Researcher: The target is 2-oxo-4-hydroxy-4-carboxy-5-ureidoimidazoline decarboxylase.

Target sequence: MNLQQFNQLPVAEAERLLRPCVNIASWIASVIAARPFSSSDAALAVAWQAAQRWRHEEVSQALAQHPRIGERAAGQGKEAQFSKREQSAVNDRDPELAQALLVGNRRYEQQFGQVFLIRAAGRDGRAILSELERRLNNDVEQERQETAEQLREIVMLRFKELLSDE

Starting minibinder sequence: MLLKLLKAIYRYLKQEYQKYFGEKFAKFMSELLATDDEEERRRIRKKYAPYFQIAYVLGKVFKKIRKFLRSQ

This is the structural model for those sequences.
């Protein structure tokens, strides 16, 4: 979808289009309310500003619906398409790496009570594992901040892709 | 009418604000994606944080002006 089309969408349709990026109602409402945008970069900047306001509870709720890194996204919806593309750079042909990620994800969830979240675009599987191991040493507050940072980056890439149509 | 002029000025200033910070965000993301070094990514986030703090404050100002214009 191009920017001009997005600027003119009825609120309900704009909401339905934004939900696959992240299911945070306050963010969706903020982005819709700031229309019209003069460029895709302007829309991304506004969306980024709105994401700075996410409360921990909103991030946690959004994570509860997010697949684990290295896990195949179920379904055929837009969010599943995003998830599959985001993980395409992870090398699943390395069984030792895949096992290490599985074990690391289990340890992370046991320790923090949430899925491990990282912007996989621009990282190979080894870099992801290295970051997972580093973040296991974070206290709860530091890990909440890093998780929110990664979610903001993921959401911006999703929104950019949504606006980059034709 | 004076109200129409004020709304046009608001839209123009909002457009310039979005253009400026849109360009800053585009540079920020480009730099983040261009490196494979986690320490460089942390440095880039620190480099751009003041710009995004300023954009946040100005965004609140635009929101207040919009509410005022709608109440007229």
């Amino acid at each position: 979808m191009n920017l001009q089309q997005f600027n003119q969408l009825p609120v309900a349709e704009a909401e339905r289009l934004l939900r696959p990026c992240v299911n945070i109602a306050s963010w969706i409402a903020s982005v819709i309310a700031a229309r019209p945008f003069s460029s895709s970069d302007a829309a991304l900047a506004v969306a980024w500003q709105a994401a700075q306001r996410w409360r921990h509870e909103e991030v946690s709720q959004a994570l509860a619906q997010h697949p684990r890194i290295g896990e195949r996204a179920a379904g055929q919806g837009k969010e599943a398409q995003f998830s599959k593309r985001e993980q395409s750079a992870v090398n699943d042909r390395d069984p030792e790496l895949a096992q290490a990620l599985l074990v690391g994800n289990r340890r992370y969830e046991q320790q923090f009570g949430q899925v491990f979240l990282i912007r996989a675009a621009g990282r190979d599987g080894r870099a992801i594992l290295s970051e997972l191991e580093r973040r296991l040493n974070n206290d709860v507050e530091q890990e909440r901040q890093e998780t929110a940072e990664q979610l903001r980056e993921i959401v911006m890439l999703r929104f950019k892709e949504l606006l980059s149509d034709e | 009418m004076l109200l129409k002029l004020l709304k046009a000025i608001y839209r123009y200033l909002k457009q310039e604000y979005q253009k400026y910070f849109g360009e800053k965000f585009a540079k920020f993301m480009s730099e983040l994606l261009a490196t494979d070094d986690e320490e460089e990514r942390r440095r880039i986030r620190k480099k751009y944080a003041p710009y995004f703090q300023i954009a946040y404050v100005l965004g609140k100002v635009f929101k207040k002006i919009r509410k005022f214009l709608r109440s007229q």

Modeller: All the structures and binding effects discussed here are computed predictions rather than measurements.

Researcher: What does A26G, in the binder's first helix, do?

Modeller: It is predicted to weaken binding greatly, so A26 stays. Alanine and glycine both only graze target D41, but binder M29 loses its contact with target L157, among other changes. Glycine's flexibility may unsettle the helix.

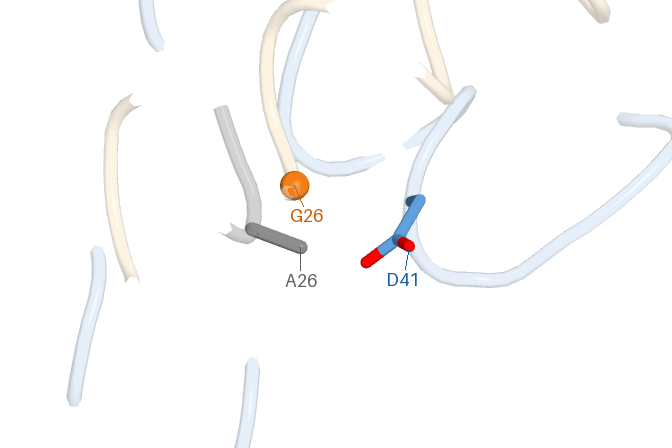
A26G beside target D41, with the old side chain gray, the new one orange and target residues blue. These views use one predicted model apiece and draw its polar contacts as dashes; the description keeps to bonds found in a majority of the models.

Researcher: What about G22A/F25Y/R66K?

Modeller: Predicted affinity is higher, making this the best design so far. In the first helix, A22 rests against target D41 and A42, which glycine hardly reached. Y25 covers the same hydrophobic patch as phenylalanine: target L44, A45, W48 and M156. In the second helix, K66 hydrogen-bonds to the target backbone at R35, where arginine used A33. Binder K14 and Q18 also gain bonds to that loop's backbone. The three swaps carry forward, though none can be credited alone.

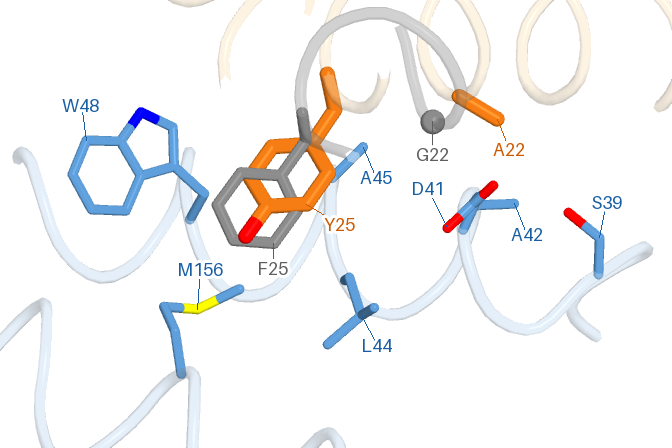
F25Y and G22A with target D41, A42, L44, A45, W48 and M156.

Researcher: How does A26V/R41K/F52R compare with that?

Modeller: It is much less likely to bind, by the model, and is dropped. No reliable placement emerges, so the new contacts are unknown. Previously, binder R41 formed a salt bridge with target E153, and binder F52 lay against target W48 and Q49. Disturbing either second-helix contact could hurt, as could valine's poor fit to helices.

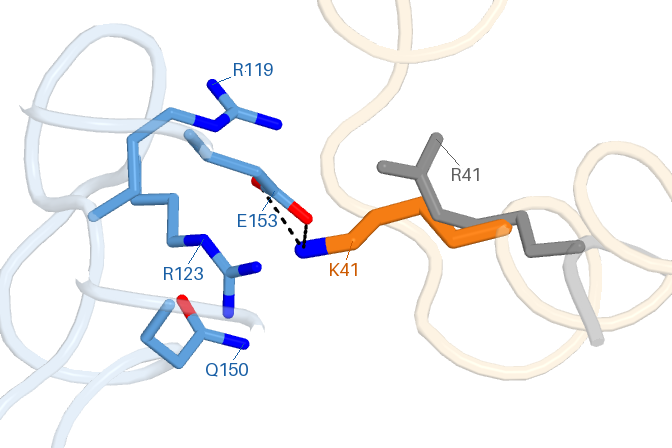
R41K with target R119, R123, Q150 and E153.

Researcher: And Y25F/K27E?

Modeller: Predicted affinity is far lower, so neither is kept. Phenylalanine touches the same target residues as tyrosine, and binder position 27 has no lasting contact either way. Binder K14 and Q18 lose hydrogen bonds to the target loop, but the local contacts don't explain why.

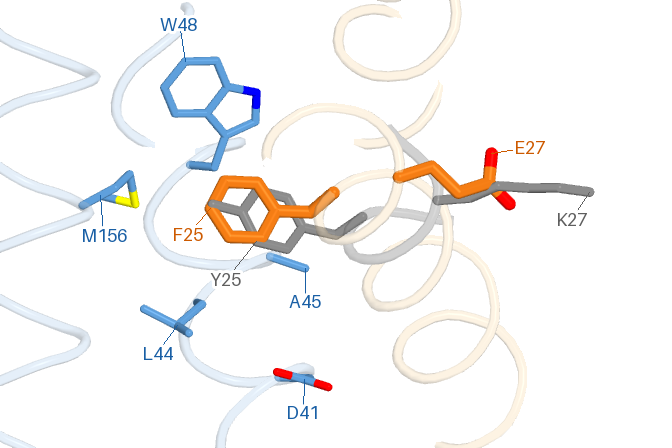
Y25F and K27E with target D41, L44, A45, W48 and M156.

Researcher: What happens with K14I, in the first helix?

Modeller: This swap is predicted to weaken binding, and K14 stays. The lysine donates hydrogen bonds to the backbone of target A34, R35 and P36. Isoleucine's side chain cannot do that and finds no steady partner, which probably accounts for the loss.

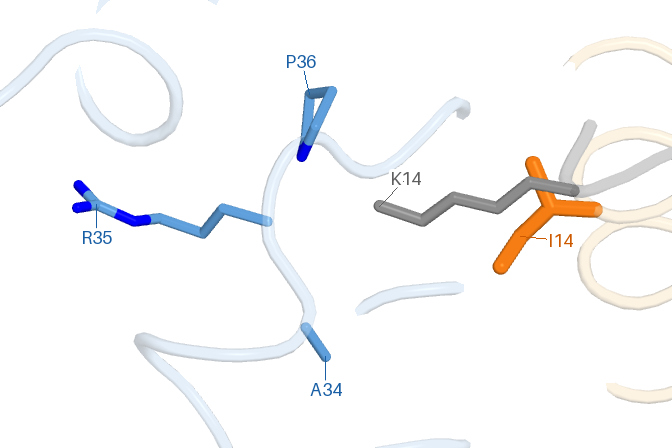
K14I beside target A34, R35 and P36.

Researcher: How does the S30K/Q53L/Y56H trial fare?

Modeller: By the model, binding becomes much less likely, and the set is discarded. Binder position 30 still has no steady contact, L53 only brushes target R53, and H56 lies against that arginine as tyrosine did. Elsewhere, binder K14 loses its bond to target P36, and binder F52 leaves target Q49. The smaller ring at 56 may contribute, but its effect isn't isolated.

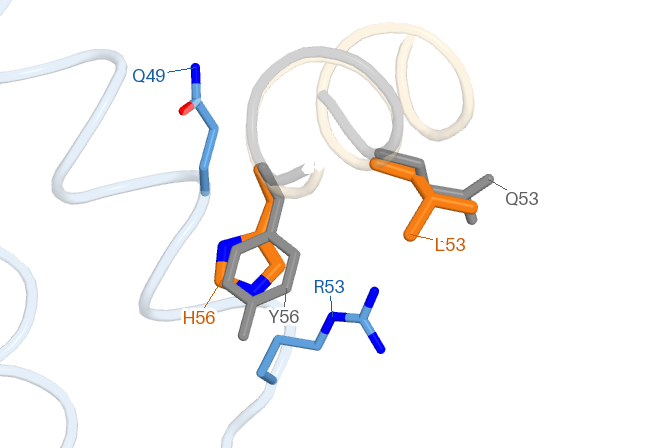
Y56H and Q53L with target Q49 and R53.

Researcher: What about F21Y/Y56W?

Modeller: The pair is predicted to strengthen binding and joins the best design so far. Binder position 21 skims target A45 and Q49 with either ring. Where Y56 met only target R53, W56 also covers target Q49 and A50. Its broader surface is a plausible source of the gain, although Y21 may share in it.

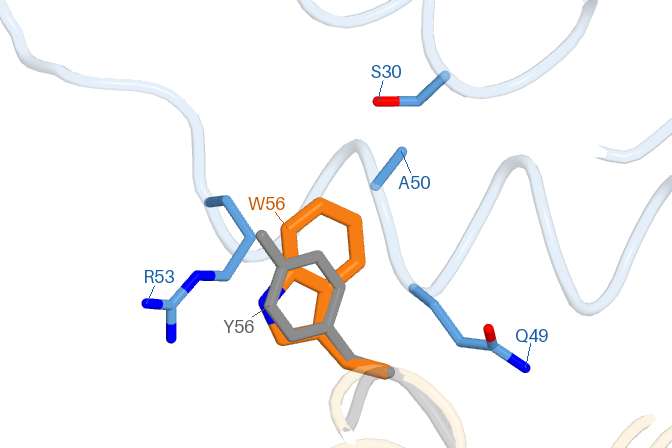
Y56W with target S30, Q49, A50 and R53.

Researcher: What does G59Q do in the second helix?

Modeller: Predicted affinity is about the same, so G59 remains. Glycine has no steady contact, and glutamine reaches target S30, A34, V46 and Q49 only lightly, apparently too loosely to matter.

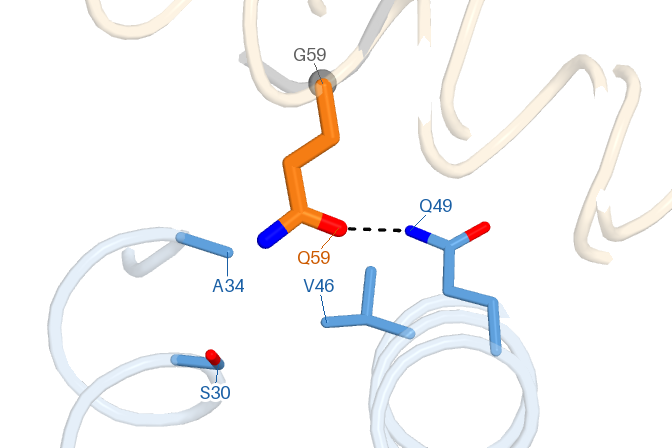
G59Q with target S30, A34, V46 and Q49.

Researcher: And Y25F/E38L/R45A?

Modeller: Together they are predicted to weaken binding sharply, and none is retained. Binder R45 formed salt bridges with target E149 and E153, which alanine cannot replace. L38 merely grazes target R134 and E146, where glutamate had no steady partner, and F25 keeps the hydrophobic patch. The lost charge pairing is a likely cause, though the missing tyrosine hydroxyl may also count.

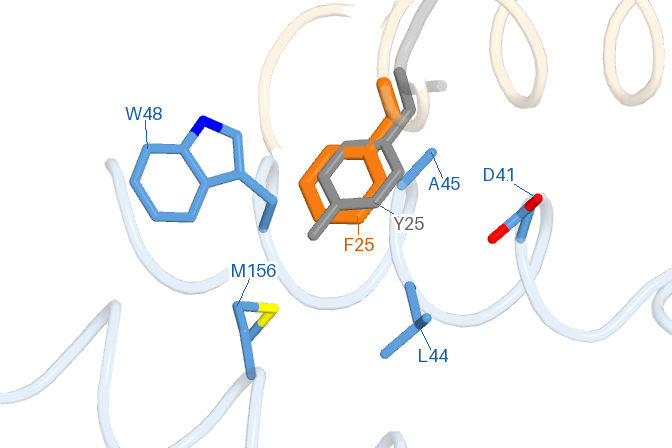
Y25F with target D41, L44, A45, W48 and M156.

Researcher: What comes of F28M, in the first helix?

Modeller: The design is more likely to bind, by the model, and becomes the best design so far. Both side chains lean on target W48, and now binder R45 does too. Flexible methionine may fit around the tryptophan better than a rigid ring. The gain comes despite binder E38 approaching the similarly charged target E153.

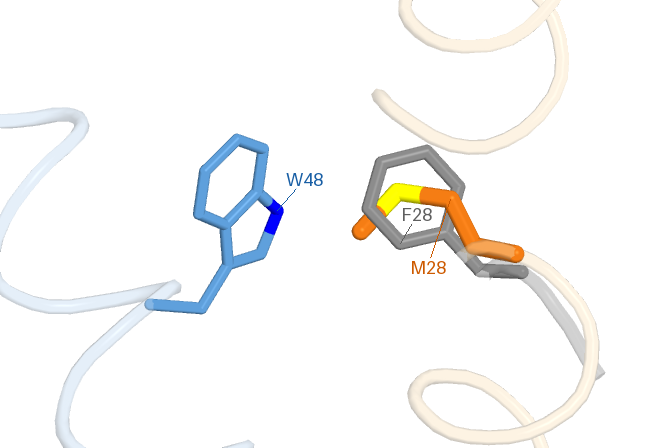
F28M beside target W48.

Researcher: How about Y25F/M28F/W56Y?

Modeller: Predicted affinity falls a long way, so these reversions are set aside. F25 and F28 keep their target partners, while Y56 holds target R53 but loses A50. Binder K14 and Q18 also shed bonds to the target backbone. Undoing M28 probably contributes, given its effect alone, but the shares can't be separated.

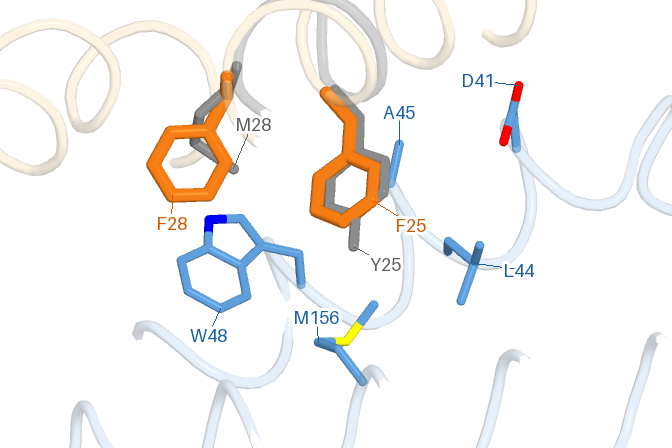
Y25F and M28F with target D41, L44, A45, W48 and M156.

Researcher: What does Y25V do alone?

Modeller: It makes binding far less likely, by the model, and Y25 stays. Valine still meets target A45 and W48 but no longer L44 or M156. The binder shifts, its Y21 settling against the target as its K14 and Q18 lose backbone bonds. This suggests that a large side chain is needed to span the patch.

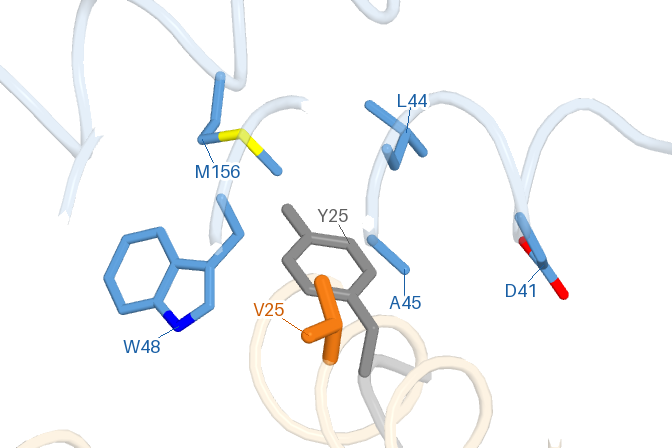
Y25V with target D41, L44, A45, W48 and M156.

Researcher: And R42V, in the second helix?

Modeller: Predicted binding is essentially unchanged, and the swap isn't adopted. Binder R42 sits near target R134, another positive charge, whereas valine makes no lasting contact. That apparent repulsion seems to cost little.

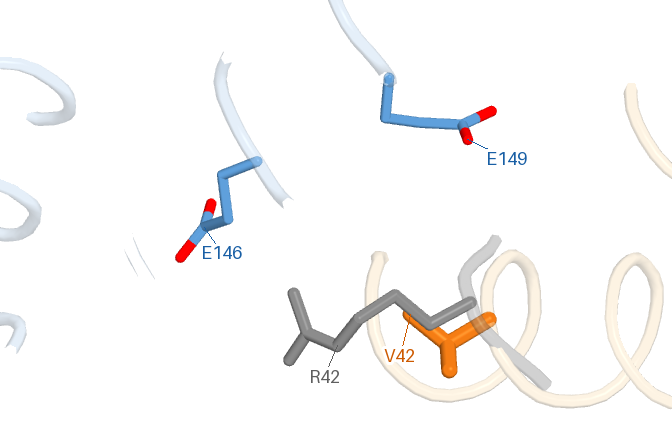
R42V with target E146 and E149.

Researcher: What does G59Q do now that the binder has M28?

Modeller: Again, predicted affinity holds about level, and glycine is kept. Glutamine adds only glancing contact with target A34 and Q49, so this position seems peripheral.

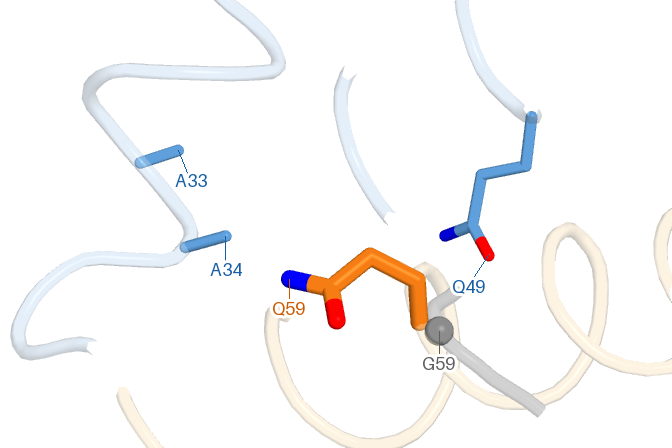
G59Q with target A33, A34 and Q49.

Researcher: What about Y25D/A26H/R41K?

Modeller: This variant is far less likely to bind, by the model, and goes no further. It has no dependable bound arrangement, so I can only reason from the old contacts. Aspartate would bring a charge to the hydrophobic patch, histidine might crowd target D41, and lysine could alter the salt bridge to target E153.

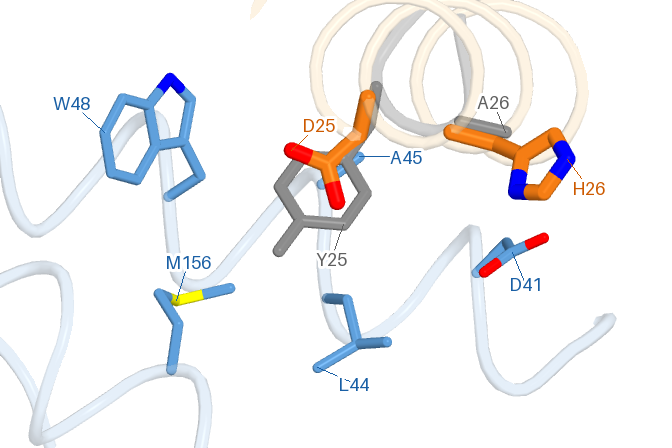
Y25D and A26H laid onto the earlier design's pose, with target D41, L44, A45, W48 and M156.

Researcher: How does F52L/K66A turn out?

Modeller: Predicted affinity is much lower, so both are rejected. Binder F52 pressed against target W48 and Q49, which the smaller leucine scarcely reaches. Alanine gives up lysine's light touch on target A33 and R35, and binder K14 and Y17 lose hydrogen bonds. Looser packing around target W48 may be part of the cause.

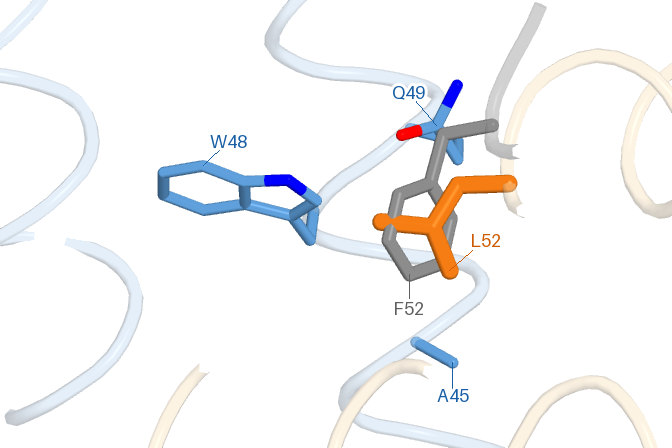
F52L with target A45, W48 and Q49.

Researcher: And A22Q/E38G/A55L?

Modeller: The set is predicted to weaken binding severely and is left behind. The binder can't be placed with confidence. Its A22 sat against target D41 and A42, where glutamine may not fit. Glycine removes the side chain that paired with target R123, and leucine adds bulk near target Q49. Any of these could matter.

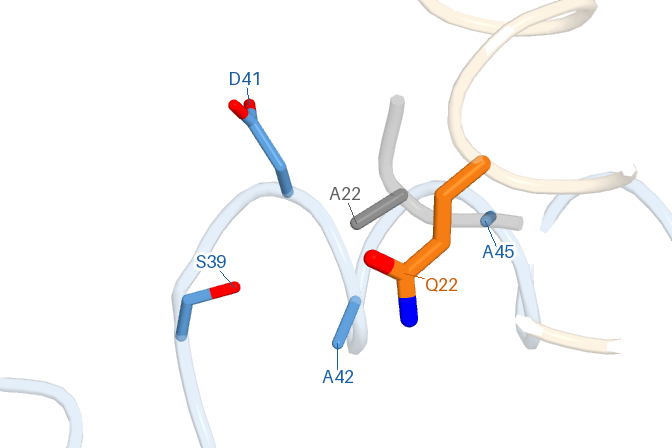
A22Q with target S39, D41, A42 and A45.

Researcher: What happens with W56L/K66D?

Modeller: Predicted affinity drops steeply, and the best design so far stands. Leucine contacts target Q49 and R53, whereas tryptophan covered A50 and R53. Aspartate loses lysine's faint contact with target A33 and R35, and binder K14 and Q18 lose backbone bonds. Both the lost ring and a negative charge near backbone carbonyls are possible causes.

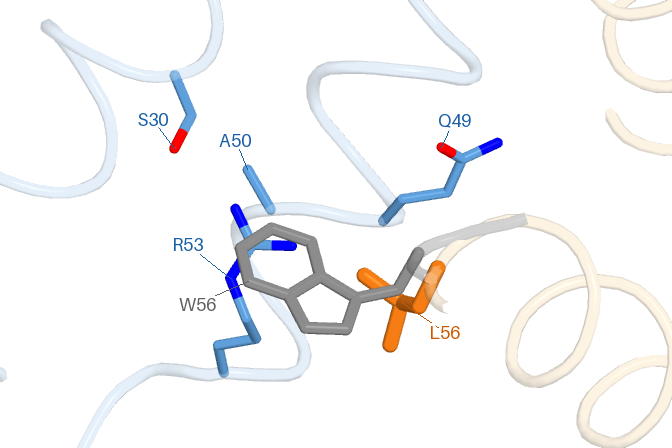
W56L with target S30, Q49, A50 and R53.

Researcher: Which design is best overall?

Modeller: The one carrying F21Y/G22A/F25Y/F28M/Y56W/R66K. Its predicted affinity is far higher than the starting design's, and its interface is modelled with confidence.

Final sequence: MLLKLLKAIYRYLKQEYQKYYAEKYAKMMSELLATDDEEERRRIRKKYAPYFQIAWVLGKVFKKIKKFLRSQ

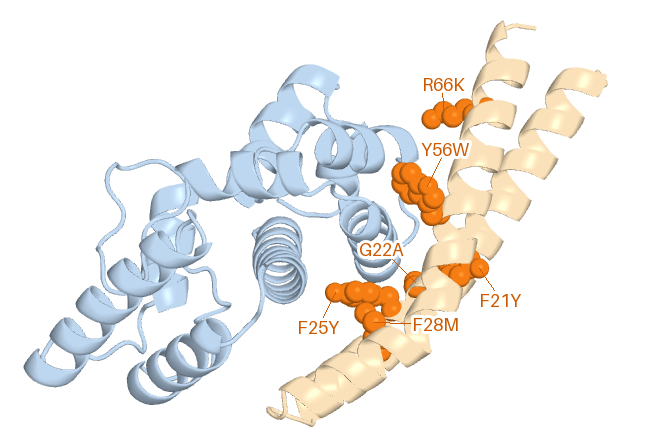
The whole final complex, with the target pale blue, the binder pale orange and side chains that differ from the start as orange spheres.

Researcher: What does this target want from a binder?

Modeller: The predictions favor hydrophobic packing around target W48: a large aromatic at binder position 25 that also reaches target L44 and M156, methionine at 28 and phenylalanine at 52. Tyrosine appears preferable at 25, though no trial isolates its hydroxyl. On either side, they favor a small A22 against target D41 and A42, and a broad W56 against target A50 and R53.

Among polar contacts, they favor hydrogen-bond donors at binder positions 14 and 18 for the target backbone from A34 to S38, with binder Y17 bonding to target Q49. Binder R41 and R45 supply positive charge for target E153, and R45 for E149 as well. Single swaps support K14, Y25 and M28, while the rest is inferred from grouped swaps or contacts alone.

The predictions argue against shrinking the aromatic anchors, putting charges in their place, removing the donor at binder position 14 or placing glycine at 26. Adding glancing contacts at 59 or relieving the like-charge pair at 42 brings no clear predicted gain.